Q: The target is a RidA family protein from Pedobacter: MKKISITAIAILFSIASYAQNLNDKPFSAFREAGGLIFLSGQVGVPAPSFDQEVNQVFEKINTILISAGSSMDKIITVTVYLKDFGQYAKFNTLYKNYFKPPFPSRTCIGIAHLPQKASVEITVTARK

The starting nanobody is: EVQLVESGGGLVQAGGSLRLSCVASGIIISQSLLAWYRQPPGNERDWVATIYGDKTYYADSVKGRFTVSRDNAKNTLYLQMNSLEPEDTATYYCWDVFDNIWGQGTLVTVSS

In silico complex, binder last:
């Protein structure tokens, strides 16, 4: 017990710290029901600029969709949360580059705070 | 500090094989959505493969030739690449999608 306890305690603390800080998330990347794929909201930080933050959000969404057997062109609806609504026109200019007409339905809301000090968070629902 | 470090790249003849590794530190990768991407010279990054839970997913261009896997005890992601072709020449990156952490990349060159 005594000779094992120091090494075992250190290993257990390190594992618990990792799980609490980074990996034990109380949400899935996506869930499927009724032929639809529902994504958790994605943030794109860290990023050097708003433009790159938006790009990273869409890279994450694309990766999750293709992993679920879907694609960007199968997105039906998009919800957008913007921290700074003064960025709305710039956001729309960036946003349209990730879709082809007909565009998904969309809600865009100004909000006070996002996780990780993000400027934008986006969730989507897509067909499989 | 959270890091992903790729290794195993190099020069290989067409038809050959390589295994890439991506060692994670500062995170536990067993519950992560982990992807391999590649960037051919002068081109944009392309998705290669994803592992999430017990499921694996592949781009059509690599399906049947590449295998993604994970060793949770070593906190390491692997990409086994078989039947390599010159078109597979690229810098290969691993990505922890949830945490938005990229590795530095490892260069694979496939000669004809």
């Amino acid at each position: 017990m005594k000779k094992i306890s120091i090494t075992a305690i250190a290993i257990l603390f390190s594992i618990a710290s990792y799980a609490q800080n980074l990996n034990d998330k109380p949400f899935s990347a996506f869930r499927e029901a009724g032929g639809l794929i529902f994504l958790s909201g994605q943030v794109g930080v860290p990023a050097p600029s708003f433009d790159q933050e938006v790009n990273q959000v869409f890279e994450k969404i694309n990766t999750i969709l293709i992993s679920a057997g879907s694609s960007m062109d199968k997105i039906i609806t998009v919800t957008v949360y913007l921290k700074d609504f003064g960025q709305y026109a710039k956001f729309n200019t960036l946003y349209k580059n990730y879709f082809k007409p007909p565009f998904p339905s969309r809600t865009c809301i100004g909000i006070a705070h996002l996780p990780q000090k993000a400027s934008v968070e986006i969730t989507v629902t897509a067909r499989k | 500090e959270v890091q992903l470090v790729e290794s195993g790249g190099g020069l290989v003849q067409a038809g050959g094989s390589l295994r890439l590794s991506c060692v994670a530190s500062g995170i536990i990768i067993s519950q992560s959505l982990l992807a391999w991407y590649r960037q051919p010279p002068g081109n944009e990054r392309d998705w290669v493969a994803t592992i999430y839970g017990d499921k694996t997913y592949y781009a059509d261009s690599v399906k049947g030739r590449f295998t993604v896997s994970r060793d949770n005890a070593k906190n390491t992601l692997y990409l086994q690449m078989n039947s390599l072709e010159p078109e597979d020449t690229a810098t290969y990156y691993c990505w922890d999608v949830f945490d938005n952490i990229w590795g530095q990349g490892t260069l694979v060159t496939v000669s004809s």

A: All structures here are modeled, so every effect on binding is a prediction, not a measurement.

Q: With each chain numbered sequentially, the first mutation is G26V in the binder's CDR1 loop. The glycine only grazes target Y18 and L22. What does valine do?

A: Predicted binding is essentially unchanged, so the starting design remains the reference, the best so far. Valine just brushes target Y18, apparently burying too little surface to matter.

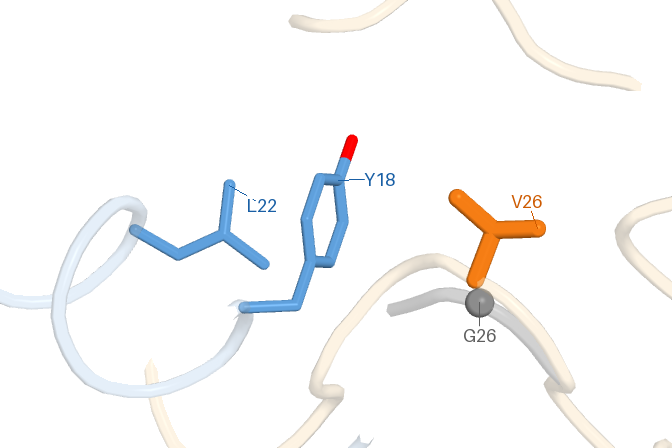
G26V is shown near target Y18 and L22, with the old residue gray, the new one orange and target residues blue. The close-ups each come from a single predicted structure, whose polar contacts are dashed; the description keeps to bonds found in a majority of the models.

Q: Binder L33, also in CDR1, lightly touches target A29, T63 and I64. What about L33M?

A: The calculation has no real preference, and leucine stays. Methionine packs against target I64, but one medium-sized hydrophobic side chain seems to serve about as well as the other.

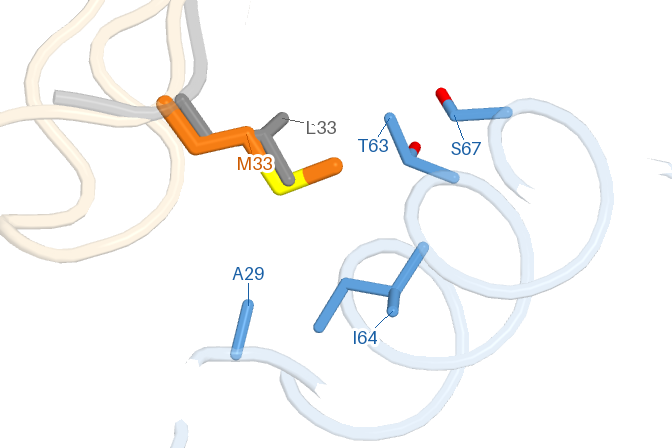
L33M is shown with target A29, T63, I64 and S67.

Q: In CDR3, binder V97 rests against target K60, T63 and I64. How does V97D fare?

A: It is strongly disfavored by the calculation, and no reliable binding pose emerges. Although aspartate might seem a partner for the target lysine, the cost of burying its charge against nonpolar atoms probably outweighs any attraction.

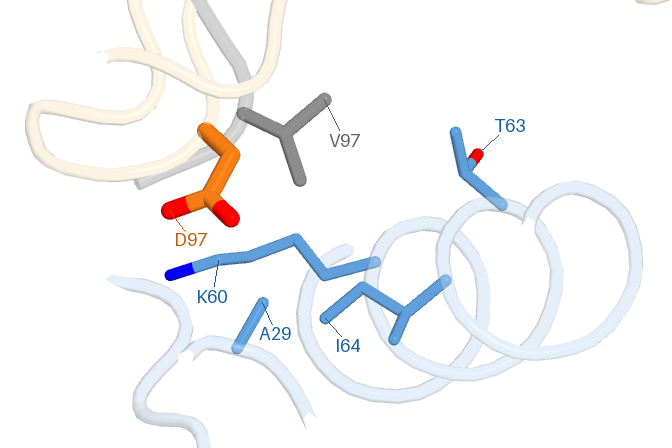
V97D is laid onto the reference pose, beside target A29, K60, T63 and I64.

Q: Nearby, binder W95 lies against target E59, K60 and T63. What happens with W95N?

A: This design is expected to be a much weaker binder, and it cannot be placed confidently on the target. Tryptophan's broad ring can cover the carbon stems of polar side chains along a helix, a job for which asparagine is likely too small and polar.

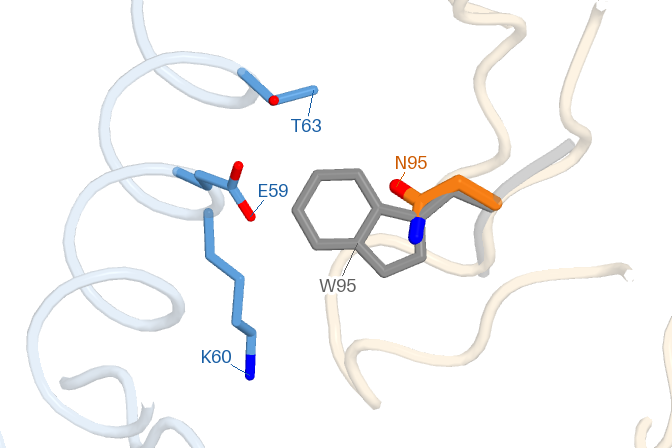
W95N is overlaid on the reference pose with target E59, K60 and T63.

Q: Binder N100 in CDR3 hydrogen-bonds to the backbone of target V45. What does N100Q do?

A: Predicted binding is sharply reduced, with no dependable pose to inspect. Glutamine keeps the amide but adds a carbon. Since a backbone partner has little freedom to adjust, the extra length may spoil the hydrogen bond's geometry.

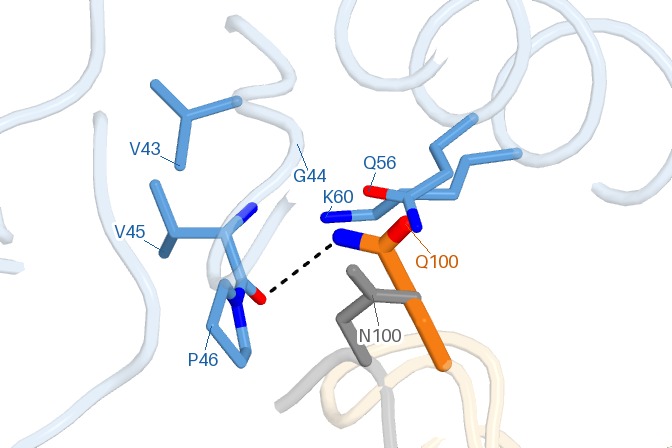
N100Q is shown with target residues including G44, V45, P46 and K60.

Q: Binder K55 in CDR2 has no consistent contact with the target. What about K55R?

A: It comes out ahead in the prediction and becomes the reference. Arginine forms a salt bridge with target E32, though it also approaches the positive target K128. Elsewhere, binder L33 now packs against target I64. Arginine's longer reach and broad charged tip probably allow a pairing worth more than the nearby repulsion costs.

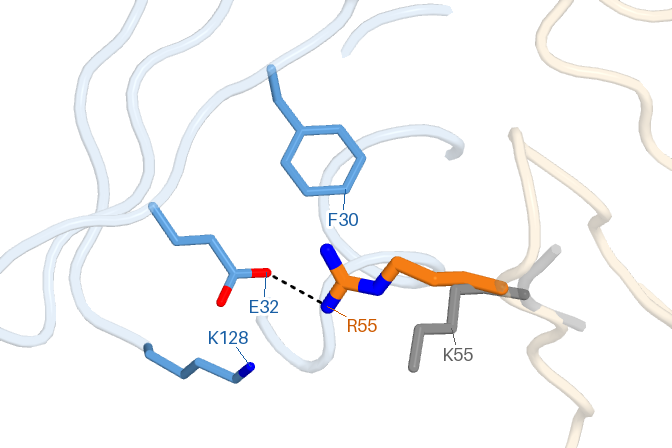
K55R is shown with target F30, E32 and K128.

Q: With R55 in place, what happens when L33G removes the binder side chain touching target I64?

A: The design falls far behind in the prediction and has no convincing pose. Glycine probably leaves a hollow where leucine supplies hydrophobic packing, and it may also loosen the backbone.

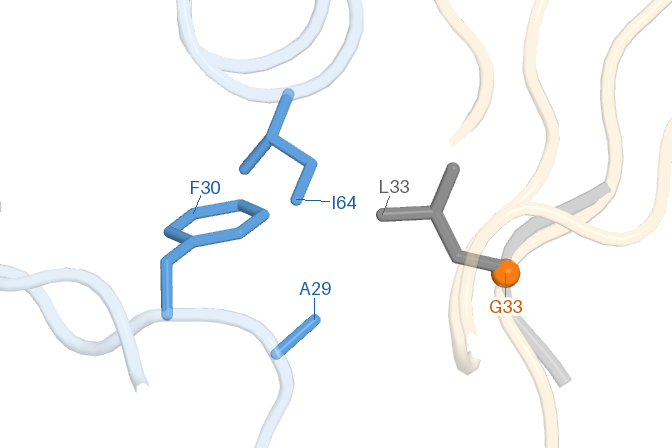
L33G is laid onto the reference pose near target A29, F30 and I64.

Q: Binder G26 makes no lasting target contact in this reference. Does G26A change anything?

A: Predicted binding stays about level, and glycine is kept. The added methyl group only skims target L22, which suggests a position at the fringe of the interface.

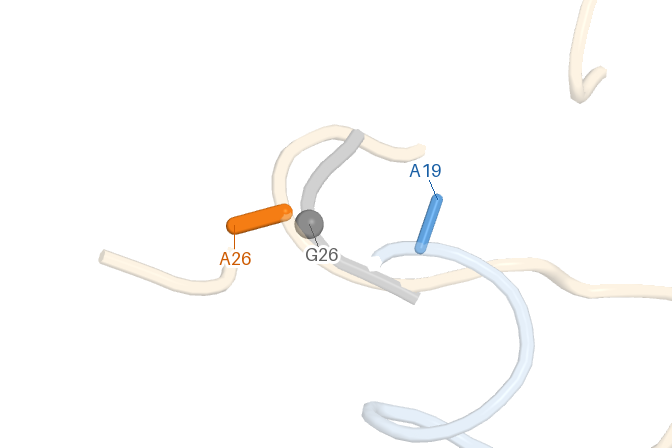
G26A is shown near target A19.

Q: Binder T50 in CDR2 touches target S67 and hydrogen-bonds to it. How about T50H?

A: The mutation is computed to be unfavorable. Histidine still bonds to target S67 and reaches target T63 and I66, while binder L33, Y52 and Y57 gain contacts. However, binder Y37 loses its hydrogen bond to target T63, binder W47 leaves target I66, and binder I28 stops packing on target N23. The larger ring seems to shift the fit, trading useful contacts for poorer ones.

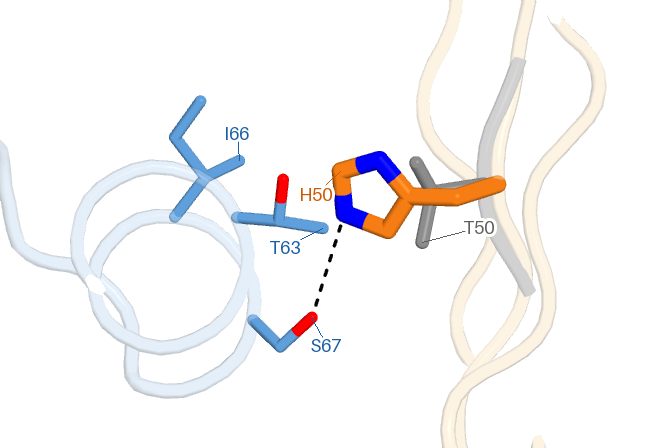
T50H is shown with target T63, I66 and S67, with the reference binder laid onto the new pose.

Q: What if G26W puts a large ring at that binder glycine, which has no steady partner?

A: The calculation rates it about even, so the reference stands. Tryptophan finds no stable contact either, and binder I28 loses its packing against target N23. The ring probably stays largely outside the interface.

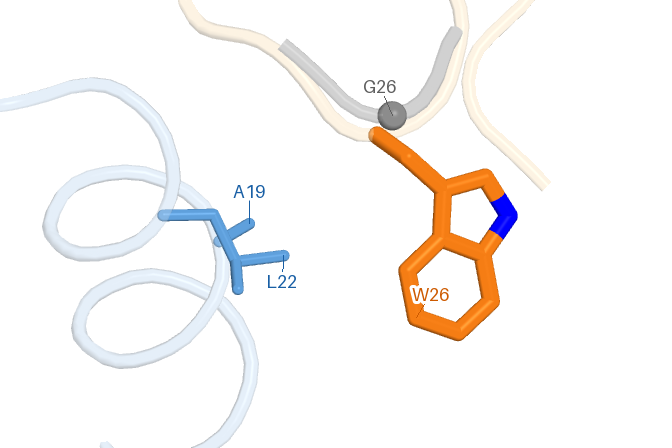
G26W is shown near target A19 and L22.

Q: Binder D99 in CDR3 forms a salt bridge with target K25. What follows from D99G?

A: Predicted binding is reduced. Glycine has no regular target contact, and although binder R55 is no longer close to the like charge of target K128, that does not compensate. The missing salt bridge is the likely cause, perhaps along with a floppier loop.

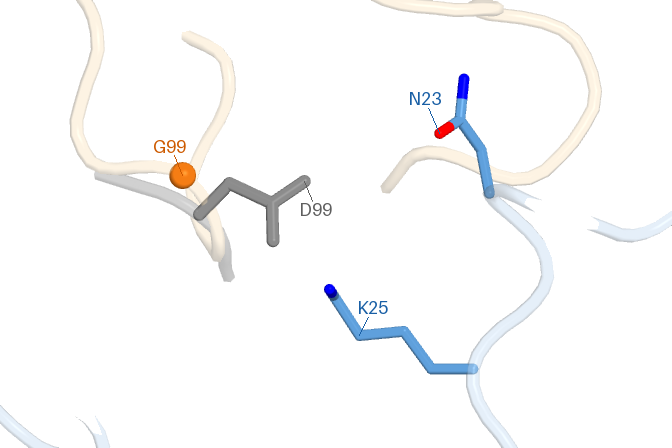
D99G is shown with target N23 and K25.

Q: Next door, binder F98 contacts target K25, F27, S40 and Q42, and its backbone hydrogen-bonds to target K60. What does F98L do?

A: It is favored by the calculation and joins R55 in the reference. Leucine keeps the backbone bond and nestles against target K25 and A29. It gives up the ring's other contacts, so a smaller hydrophobic side chain may simply fit more comfortably.

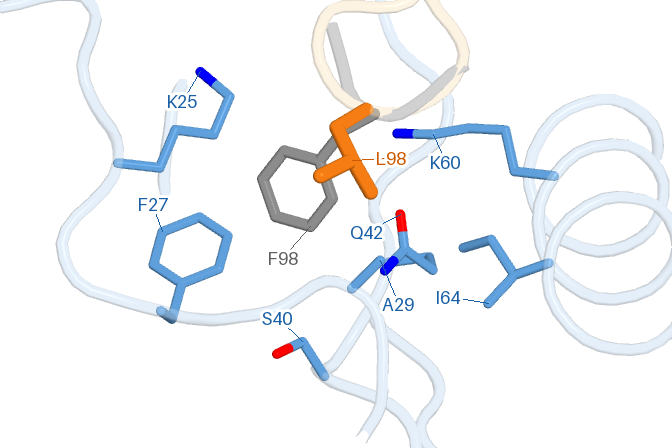
F98L is shown with target residues including K25, F27, A29, S40, Q42 and K60.

Q: Binder L33 still leans on target I64. How does L33Y compare?

A: That design is expected to be a far weaker binder, and its pose is uncertain. With methionine tolerated and both glycine and tyrosine heavily penalized, this spot appears to need a medium-sized nonpolar side chain.

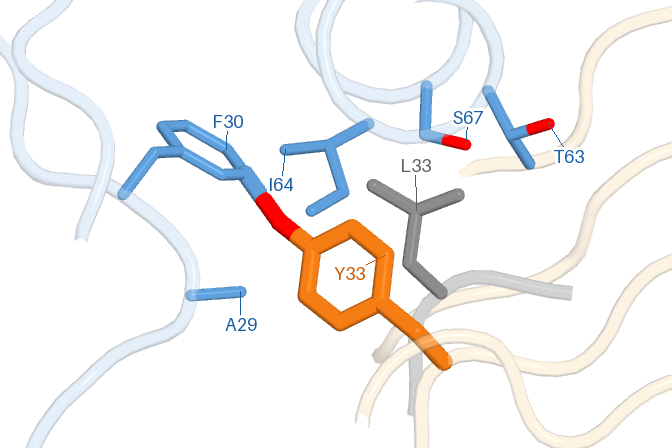
L33Y is shown with target A29, F30, T63, I64 and S67.

Q: Binder Y57 in CDR2 lies over target I66, S67 and G69, at the end of a helix. What about Y57K?

A: Predicted binding is greatly improved, and the reference now carries R55, K57 and L98. Lysine packs only against target S67, while binder R55 gains a hydrogen bond to the backbone of target A68. Removing the rigid ring may let CDR2 settle better around the helix end.

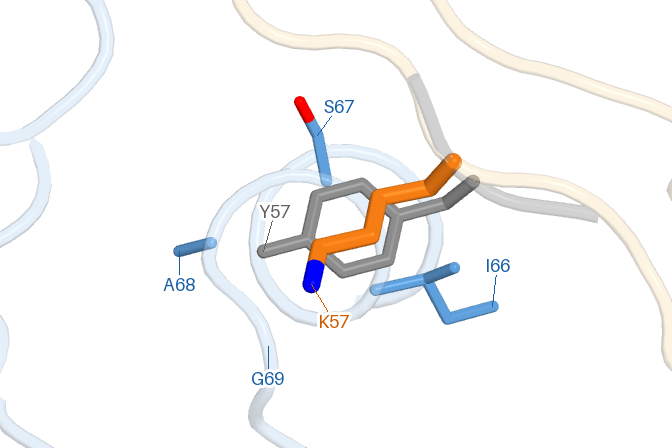
Y57K is shown with target I66, S67, A68 and G69.

Q: In this reference, binder T50 sits against target S67. What is the effect of T50Y?

A: It is computed to be highly unfavorable. Tyrosine contacts target T63 and I66, and binder K57 also reaches target I66, but binder V97 loses target I64. As with histidine, a ring here probably pushes the target helix out of its preferred seat.

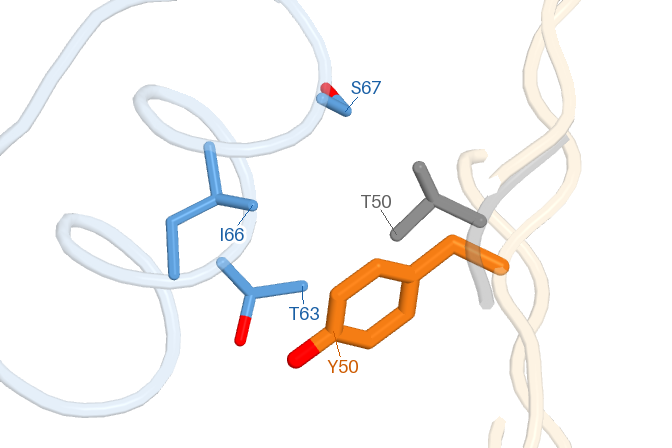
T50Y is shown with target T63, I66 and S67.

Q: Binder L98 touches target K25 and A29, with its backbone bonded to target K60. How does L98W fare?

A: It comes out far behind in the prediction. Tryptophan spreads across target K25, F27, S28 and A29, and binder D99 and the backbone of binder I28 gain hydrogen bonds to target N23. Yet the backbone bond to target K60 disappears. The bulk likely displaces CDR3, consistent with leucine being preferred over phenylalanine.

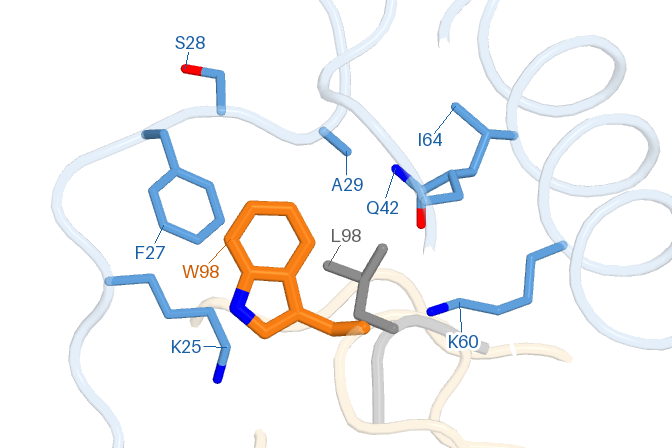
L98W is shown with target residues including K25, F27, S28, A29 and K60.

Q: Binder K57 rests on target S67. What happens when K57M removes its charge?

A: Predicted binding is about the same, and lysine stays. Methionine makes the same contact, suggesting that the gain over tyrosine owes more to a slim, flexible shape than to positive charge.

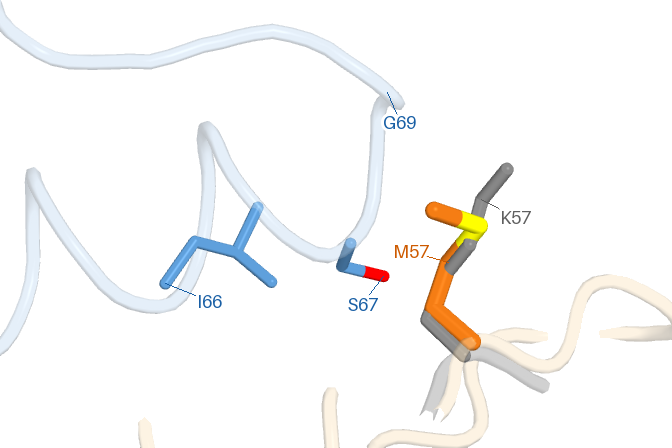
K57M is shown with target I66, S67 and G69.

Q: And K57R, which keeps the charge on that binder side chain beside target S67?

A: The calculation finds it roughly neutral, so the reference holds. Arginine touches target S67 and G69, and the backbone of binder I28 gains a hydrogen bond to target N23. These additions bring no clear benefit, and the flexible side chains tried here seem interchangeable.

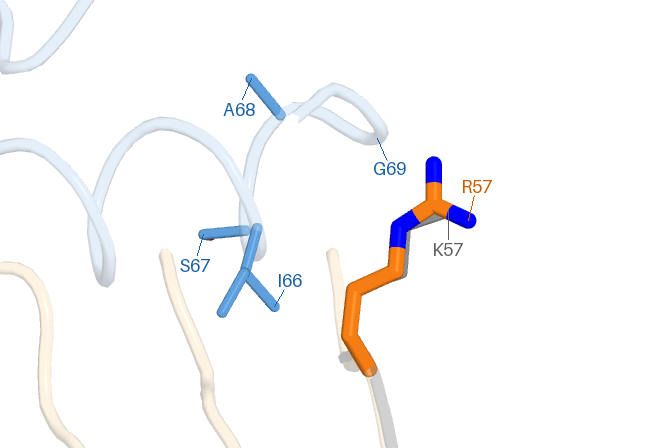
K57R is shown with target I66, S67, A68 and G69.

Q: Binder Q31 in CDR1 packs against target D24. What does Q31G do?

A: Predicted binding hardly moves, and glutamine is retained. Glycine only brushes target K25, so the contact with target D24 probably contributes little.

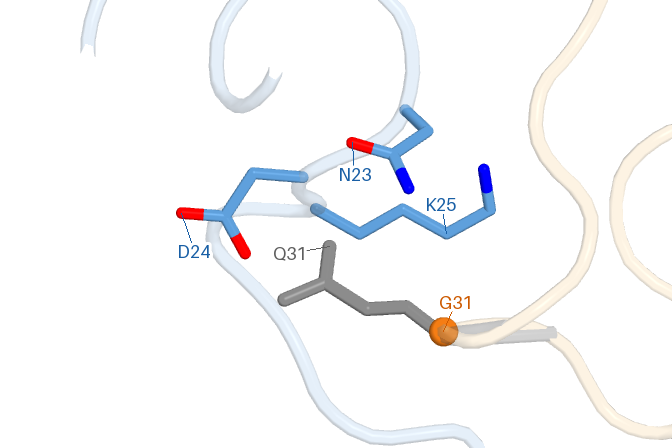
Q31G is shown with target N23, D24 and K25.

Q: Which design is the best overall?

A: The one carrying K55R, Y57K and F98L. It has a confidently modeled interface and is expected to be a much stronger binder than the starting nanobody.

Its sequence is: EVQLVESGGGLVQAGGSLRLSCVASGIIISQSLLAWYRQPPGNERDWVATIYGDRTKYADSVKGRFTVSRDNAKNTLYLQMNSLEPEDTATYYCWDVLDNIWGQGTLVTVSS

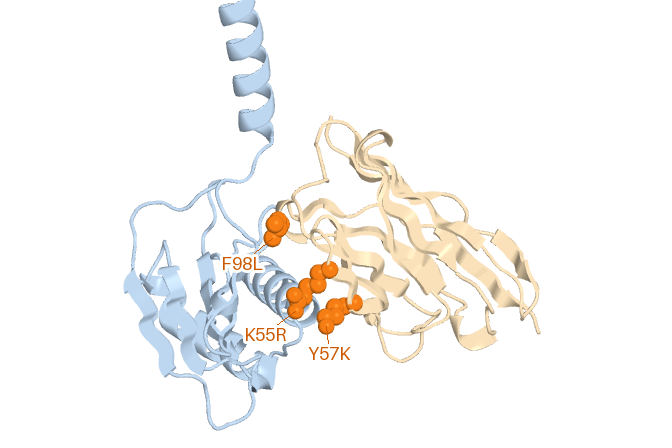
The whole final complex is shown with the target pale blue, the binder pale orange and the side chains from K55R, Y57K and F98L as orange spheres.

Q: What does this target want from a binder?

A: The predictions favor well-fitted hydrophobic packing on the target helix bearing K60, T63 and I64. On the binder, that means a broad ring at W95, a compact nonpolar V97, and leucine or methionine at 33. Binder Y37, R45 and W47 also meet this helix, and binder Y52 meets target A29 and F30, but no mutation tests them.

Around that core, the predictions favor polar groups with suitable reach: binder N100 for the backbone of target V45, binder D99 for target K25, and binder R55 for target E32. They prefer a small threonine at binder position 50, a flexible chain at 57 and leucine at 98, whose backbone bonds to target K60. Binder positions 26 and 31 appear to matter little.

They disfavor rings at binder positions 33, 50, 57 and 98, even where these add contacts. They also argue against aspartate at 97, a longer amide at 100, and cutting back the side chains at 33, 95 or 99.